The starting design is a nanobody set against the β-strands of ApaG, a protein from Deinococcus.

Target: MVRSMSVIVQVTPEFRPDASRTGLYVFSYHIRLENLLPVRIQLMARHWVIEEAQGETTVVEGEGVIGLQPVIESGASFEYSSWVQVKRLPAFMRGHYLCLNAEHEPFQVNIPMFTLRLPGEVLN

Starting nanobody: QVQLVESGGGLVQPGGSLRLSCAASGSTSNIVMTGWYRQAPGEQRESVASMFRSGSTYYADSVKGRFTISRDNAKNTVALQMNSLKPEDTAVYYCHAIRDYRDSYEIYWGQGTQVTVSS

Predicted starting complex, target first:
């Protein structure tokens, strides 16, 4: 059983109007992973689920993030930014990371769902 | 469901070699990591060698240069070639696999195969 324990994931999405057009909405998202475990970890892979309005679902997965498999020392954090484009709003993203501890034991870190929407828009 | 079946364990003299094999069957799509763990009596289970889907490998320091992990994607098998065996390598060896399915990673284990290094 793989379970996430004491690793905090914070995600801050931002709409990028300079990179967007009608029917193609671009968001950057900033991620902060904070390792509250008493041992170092290494982030090995990511899995993203992107759900658009009208039921379209896209899965993006691969080894690493932004070309890296960072080691995050106990008590330290790692931050990175990436981007996503969607054809319809609102959209929702969620996922998980595969991590290894110092003993090379795998565990999962969940990414809490967040919403992609235009600024000032209220979702009901 | 993934089923893992190990073979190749046995009794060998120090300095000898063994080749362990692990066949995977069932829903083997989206396996992202495979490998071998071992557990000696009274010890914690430890990672021996792992291989990611990309082909990247990991080896425990105690086996580097002596053990080699390999795979055959056409046959859904992963193998551990163990050379220059020492009594300290005596353990039950377990094949494992990690599948990335839907919203979580799922870990699967084989039944284990005994390796005994003794004169």
């Amino acid at each position: 059983m793989v379970r996430s324990m004491s690793v905090i994931v914070q995600v801050t999405p931002e709409f990028r109007p300079d990179a967007s057009r009608t029917g193609l909405y671009v968001f950057s998202y900033h991620i902060r992973l904070e390792n509250l475990l008493p041992v170092r970890i290494q982030l090995m892979a990511r899995h993203w689920v992107i759900e658009e309005a009208q039921g379209e679902t896209t899965v993006v997965e691969g080894e690493g993030v932004i070309g890296l498999q960072p080691v995050i020392e106990s008590g330290a954090s790692f931050e990175y930014s990436s981007w996503v484009q969607v054809k319809r709003l609102p959209a929702f993203m969620r996922g998980h990371y595969l991590c290894l501890n110092a003993e090379h034991e795998p565990f999962q870190v969940n990414i809490p769902m967040f919403t992609l929407r235009l600024p000032g828009e209220v979702l009901n | 469901q993934v089923q893992l079946v190990e073979s190749g364990g046995g009794l060998v003299q120090p300095g000898g070699s063994l080749r362990l094999s692990c066949a995977a069957s069932g829903s083997t799509s989206n396996i992202v990591m495979t490998g071998w763990y071992r557990q000696a009596p009274g010890e914690q289970r430890e990672s021996v060698a792992s291989m990611f889907r990309s082909g990247s490998t990991y080896y425990a320091d105690s086996v580097k240069g002596r053990f080699t992990i390999s795979r055959d994607n056409a046959k859904n098998t992963v193998a551990l070639q163990m050379n220059s065996l020492k009594p300290e390598d005596t353990a039950v060896y377990y094949c494992h696999a990690i599948r990335d399915y839907r919203d979580s990673y799922e870990i699967y284990w084989g039944q284990g195969t005994q390796v005994t290094v003794s004169s």

Every structure and outcome here is a model prediction, and experiments might disagree. Numbering runs sequentially along each chain, without an antibody scheme.

The nanobody's CDR3 lies across target His47, His96 and Leu98, with its Asp103 salt-bridged to target Arg94. From CDR2, Phe52 and Ser54 meet target Glu63 and Tyr58 rests on target His104, while Met33 of CDR1 covers target Leu100. This design is our first baseline.

## Variant 1

Binding-wise, p.Ile98Tyr/p.Ser104Arg/p.Ile107Phe is predicted to be severely impaired. In the baseline, binder Ile98 sits against target Pro106, and the other two positions only graze the surface. The variant finds no reliable pose. Three larger side chains may crowd CDR3, but none can be singled out.

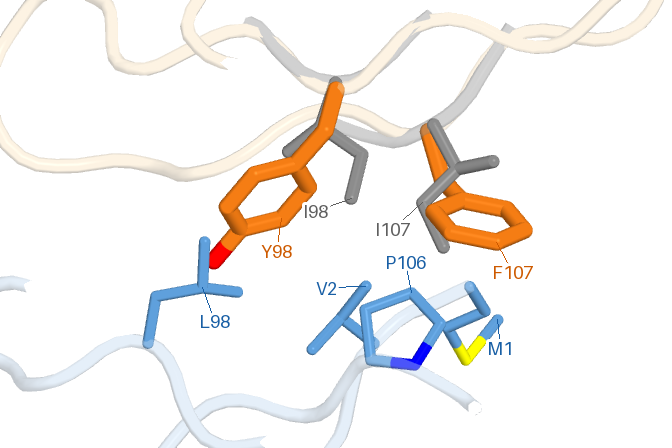
Swaps p.Ile98Tyr/p.Ile107Phe laid onto the baseline pose near target Leu98 and Pro106, with old side chains gray, new ones orange and target residues blue. These views use one predicted model apiece and draw its polar contacts as dashes; the description keeps to bonds found in a majority of the models.

## Variant 2

If the nanobody is edited by p.Asp100Ser, it is expected to bind less strongly. The aspartate hydrogen-bonds to target His47 and His96, though it lies near the like-charged target Glu61. With serine, the pose becomes uncertain. In this loop, the lost bonds may outweigh any relief from repulsion.

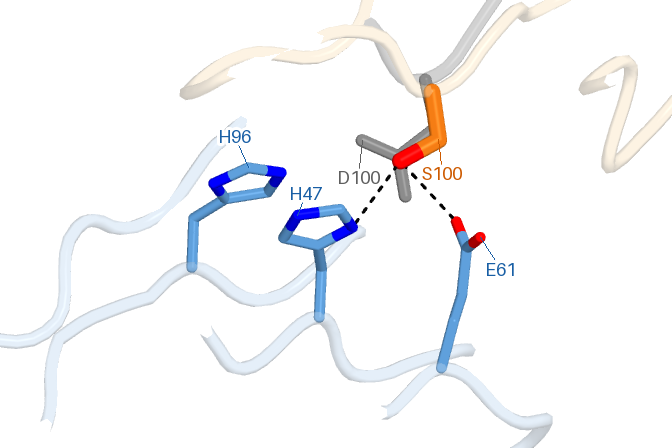
Swap p.Asp100Ser beside target His47, Glu61 and His96.

## Variant 3

What p.Tyr101Gly does to predicted binding is improve it. The tyrosine has no lasting contact with the target, while glycine brushes target His47 and His96. Such light contact explains little; perhaps shedding the ring lets CDR3 settle more comfortably. This becomes the baseline.

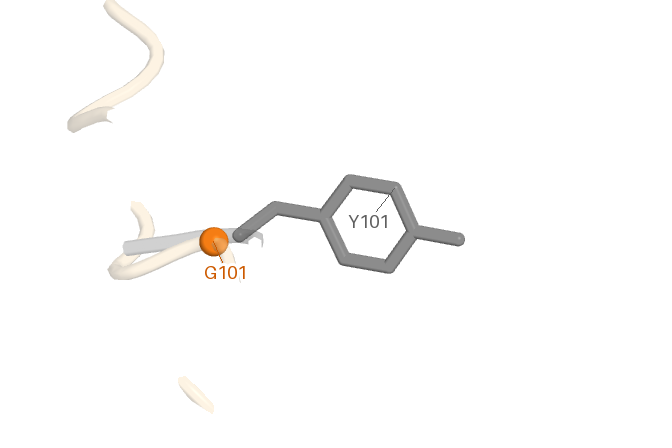
Swap p.Tyr101Gly, with no target residue close enough to draw.

## Variant 4

With p.Met33Phe/p.Ile98Val/p.Asp100Ser installed, the nanobody is modelled as a superior binder. Its Phe33 keeps target Leu100 and also reaches Pro106, while its Val98 retains isoleucine's contacts with target Leu98 and Pro106. Binder Ser100 gives up target His96, keeps the bond to His47 and hydrogen-bonds to Glu61, replacing a likely repulsion.

Serine hurt on its own earlier, so either its context matters or the other swaps compensate. All three carry forward, with no individual credit.

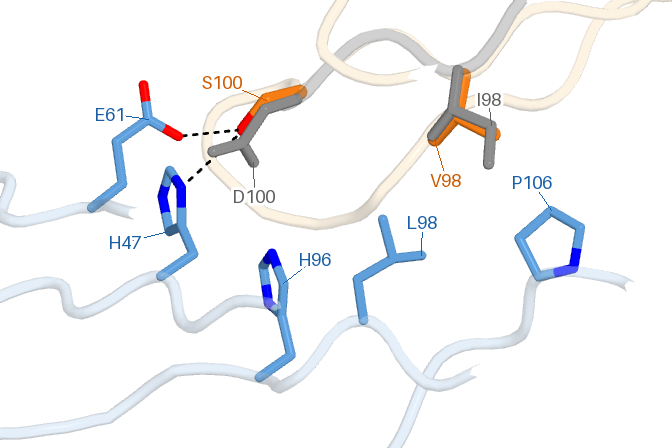
Swaps p.Ile98Val/p.Asp100Ser among target His47, Glu61, His96, Leu98 and Pro106.

## Variant 5

For p.Tyr58Asn, binding probably deteriorates, by the model's estimate. Asparagine still touches target His104 and even adds a hydrogen bond, but binder Arg53 loses its backbone bond to target Glu63. The broad ring may seat CDR2 better than a small amide does.

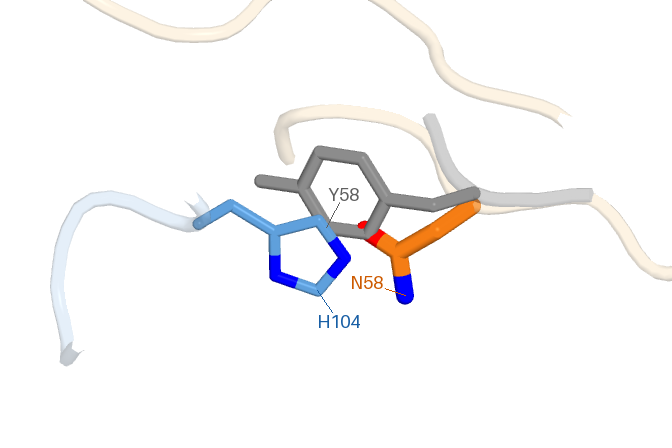
Swap p.Tyr58Asn next to target His104.

## Variant 6

Owing to p.Ser100Asn, the modelled complex weakens. Asparagine preserves serine's hydrogen bonds to target His47 and Glu61 and lies more fully against His47. The contacts do not explain the loss.

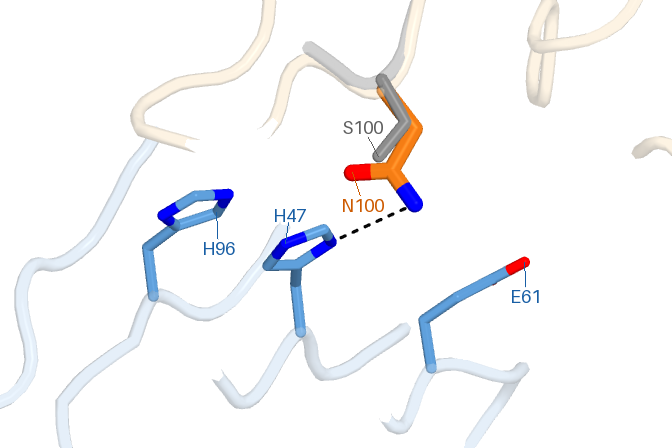
Swap p.Ser100Asn near target His47, Glu61 and His96.

## Variant 7

In binding terms, p.Ser54Asn/p.Tyr58Phe/p.Tyr105His is predicted to be badly impaired. No dependable pose emerges. The swaps disturb three sites at once: binder Ser54's bonds to target Glu63, Tyr58's seat on target His104, and Tyr105's spread over target His96, Tyr97, Leu98 and Gln108. Any could be responsible.

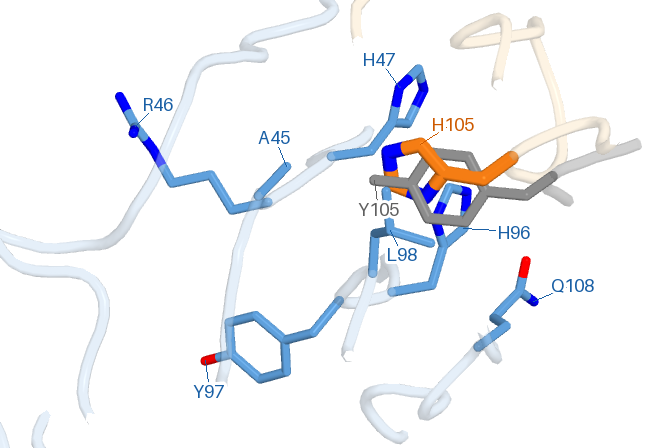
Swap p.Tyr105His amid target His47, His96, Tyr97, Leu98 and Gln108.

## Variant 8

Edited by p.Tyr105Phe, the nanobody is expected to bind far less strongly. The ring still covers target His96, Tyr97 and Leu98, and the backbone bond to target Gln108 survives, although packing against that residue goes. Only a hydroxyl has been removed, so it evidently matters more than the modest contact change suggests.

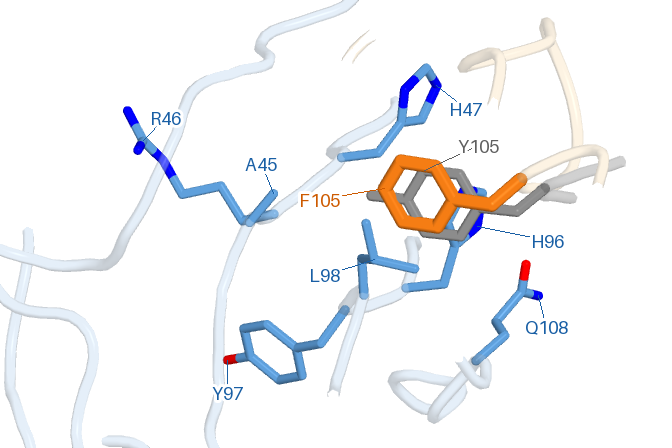
Swap p.Tyr105Phe amid target His47, His96, Tyr97, Leu98 and Gln108.

## Variant 9

The computed effect of p.Val98Lys/p.Ser100Leu/p.Asp103Ala is to reduce binding sharply. The model cannot place this variant with confidence. Lysine brings charge to a position facing the nonpolar target Leu98 and Pro106, leucine cannot make serine's hydrogen bonds, and alanine cannot pair with target Arg94. Each is a plausible cost.

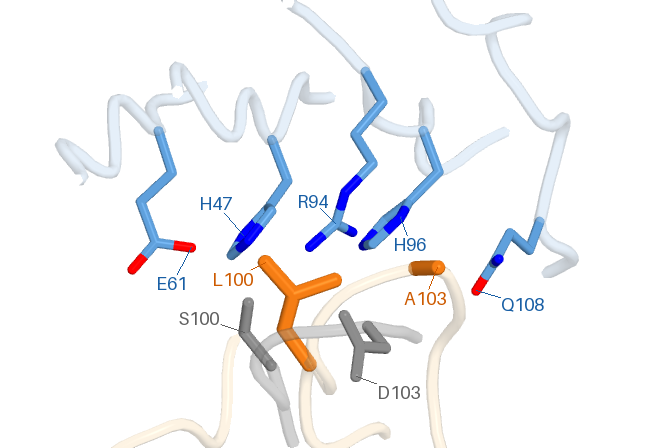
Swaps p.Ser100Leu/p.Asp103Ala laid onto the baseline pose near target His47, Glu61 and Arg94.

## Variant 10

With p.Ser104Gly in place, we get a better predicted binder. Position 104 only skims the target either way, but its neighbours rearrange. Binder Gly101 gains a backbone hydrogen bond to target His47, and binder Tyr105 now contacts His47 and bonds to the backbone of target Arg46. Meanwhile, binder Ser100 loses its bonds to target His47 and Glu61, and binder Arg102 its backbone bond to His47.

Glycine's backbone freedom probably allows this trade, and the variant becomes the baseline.

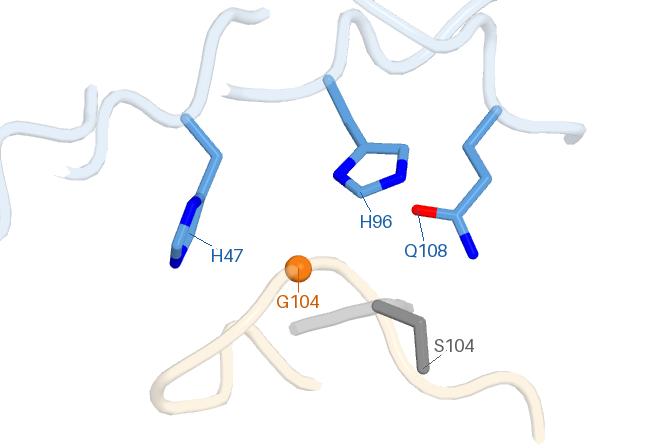
Swap p.Ser104Gly near target His47, His96 and Gln108.

## Variant 11

For p.Ser56Thr/p.Tyr58Asn/p.Ile107Gln, predicted binding deteriorates. Binder Thr56 grazes target Glu63 and Gln107 bonds to the backbone of target Pro106, but Asn58 lets go of target His104. CDR3 also reverts: Ser100 regains its bonds, while Gly101 and Tyr105 lose their new contacts. Asparagine at 58 has already hurt alone, making it a reasonable suspect.

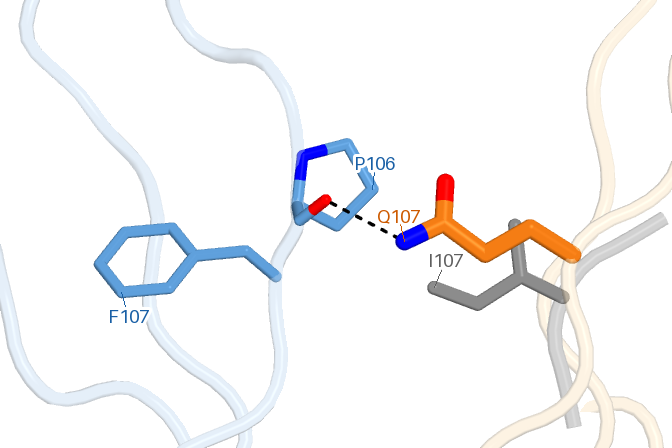
Swap p.Ile107Gln beside target Pro106 and Phe107.

## Variant 12

Owing to p.Phe52Tyr/p.Ser100Leu/p.Tyr105Trp, the computed complex weakens greatly. Binder Trp105 spreads onto target Ala45 and Arg46 but loses the hydrogen bond to the latter's backbone. Binder Leu100 presses on the polar target His47 and Glu61.

In CDR2, Tyr52 keeps target Glu63 but leaves Met44 and Leu100, and Ser54 loses its backbone bond to Glu63. The added CDR3 bulk apparently cannot offset these losses.

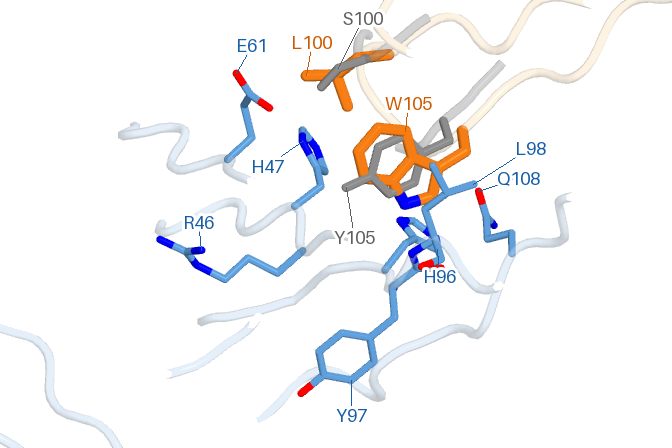
Swaps p.Ser100Leu/p.Tyr105Trp among target Arg46, His47, Glu61, His96 and Leu98.

## Variant 13

Binding-wise, p.Ser54Tyr/p.Ser100Asn/p.Gly101Ala is modelled as heavily impaired. Binder Tyr54 leans on target Glu63 without serine's hydrogen bonds. Binder Asn100 bonds to target His47 and Glu61, but Ala101 lacks glycine's bond to His47, and Tyr105 loses target Arg46 and His47. The damage may come from both loops.

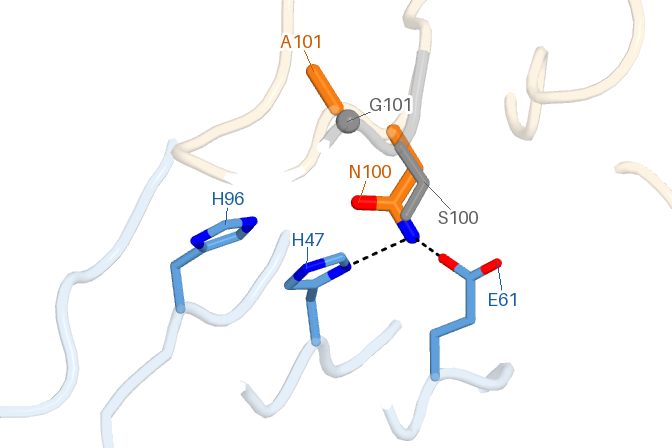
Swaps p.Ser100Asn/p.Gly101Ala near target His47, Glu61 and His96.

## Variant 14

If edited by p.Phe33Met/p.Ser54Leu/p.Asp103Pro, the nanobody is predicted to bind much less strongly. Its Met33 holds target Leu100 but not Pro106, and its Leu54 keeps the backbone bond to target Glu63 but cannot supply the side-chain one. Proline removes the salt bridge to target Arg94, and CDR3 reverts to its earlier bonding through Ser100. These costs cannot be separated.

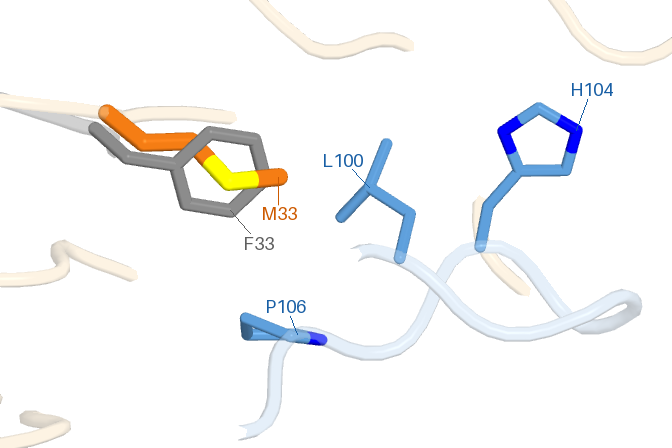
Swap p.Phe33Met near target Leu100, His104 and Pro106.

## Variant 15

What p.Phe33Asn/p.Tyr58Leu/p.Asp103Ser does to modelled binding is cut it steeply. Binder Asn33 leaves target Leu100 and Pro106, Leu58 abandons target His104, and Ser103 forfeits the pairing with target Arg94. Binder Ser100 recovers its bonds as the Gly101 and Tyr105 contacts recede again, which seems poor compensation for two rings and a charge.

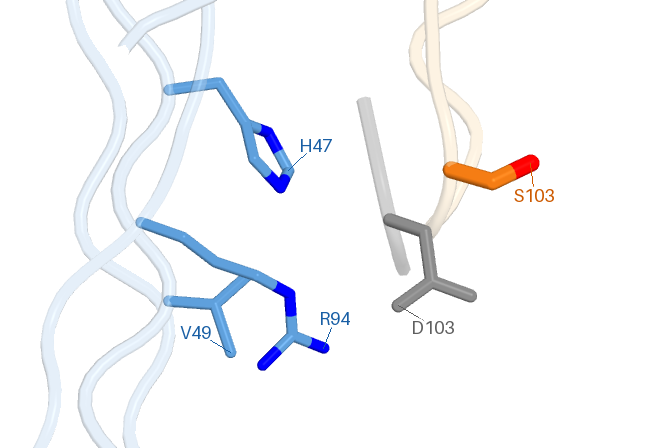
Swap p.Asp103Ser near target His47, Val49 and Arg94.

## Variant 16

With p.Val98Thr installed, the nanobody is predicted to be a roughly equivalent binder. Threonine, shaped much like valine, stays on target Leu98 but loses Pro106. The binder's own His96 also leaves that proline, while its Ile107 moves onto it, perhaps compensating. The baseline keeps valine.

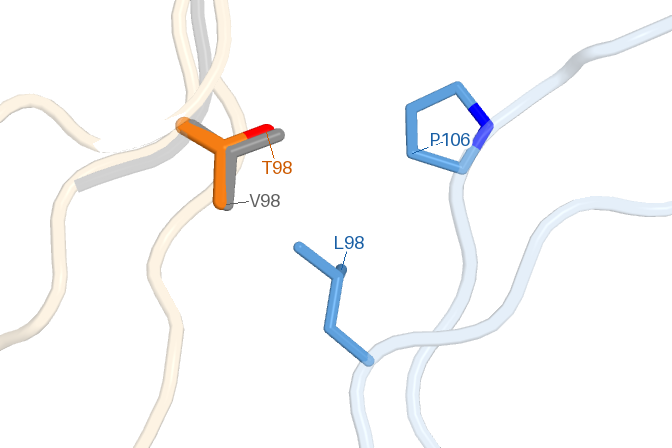
Swap p.Val98Thr against target Leu98 and Pro106.

## Variant 17

For p.Tyr105Lys, binding is expected to deteriorate drastically. The tyrosine spans target His47, His96, Tyr97, Leu98 and Gln108 and bonds to the Arg46 backbone; with lysine, no credible pose remains. A flexible, charged chain presumably cannot replace that flat, hydroxyl-tipped ring.

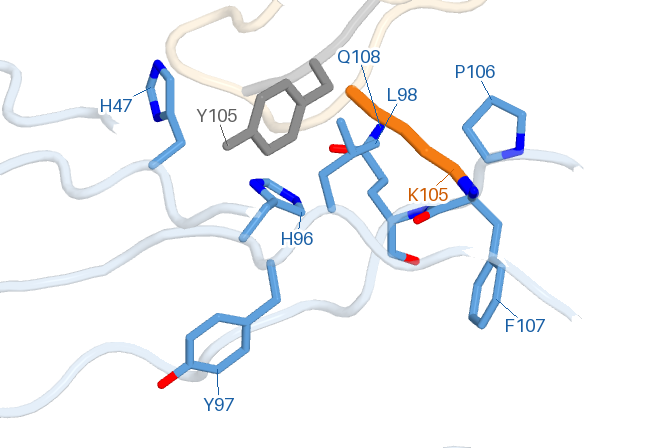
Swap p.Tyr105Lys laid onto the baseline pose near target His47, His96, Tyr97, Leu98 and Gln108.

## What ApaG asks of a binder

The best design is variant 10, carrying p.Met33Phe/p.Ile98Val/p.Asp100Ser/p.Tyr101Gly/p.Ser104Gly. Its interface is confidently modelled, and its predicted binding is far better than the starting design's.

Final nanobody: QVQLVESGGGLVQPGGSLRLSCAASGSTSNIVFTGWYRQAPGEQRESVASMFRSGSTYYADSVKGRFTISRDNAKNTVALQMNSLKPEDTAVYYCHAVRSGRDGYEIYWGQGTQVTVSS

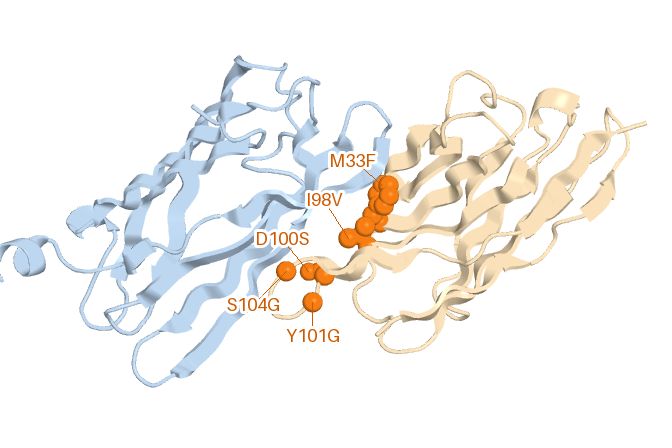
The final complex, with the target pale blue, the nanobody pale orange and changed side chains as orange spheres.

Above all, the predictions favor tyrosine at binder position 105, lying across the target's His96–Leu98 stretch; even phenylalanine is a poor substitute. They favor glycine at binder positions 101 and 104, apparently letting CDR3 fit against target His47. At binder position 100, serine outperforms asparagine, although its hydrogen bonds appear dispensable.

Target Leu98, Leu100 and Pro106 offer a nonpolar surface, met by binder Phe33 and a compact valine or threonine at 98. In CDR2, the preferred arrangement has Phe52 on target Met44 and Leu100, Tyr58 on target His104, and Ser54 bonding to target Glu63, though of these only position 58 is tested alone.

Salt bridges complete the modelled interface: binder Asp103 with target Arg94, binder Arg53 with target Glu61, and framework Arg45 with target Glu105. The last two are untested, while every variant lacking Asp103 fares badly, always alongside other swaps.

The predictions argue against adding bulk to CDR3, putting lysine on the nonpolar surface, or trading a well-seated aromatic ring for a small polar group, even one that gains a hydrogen bond.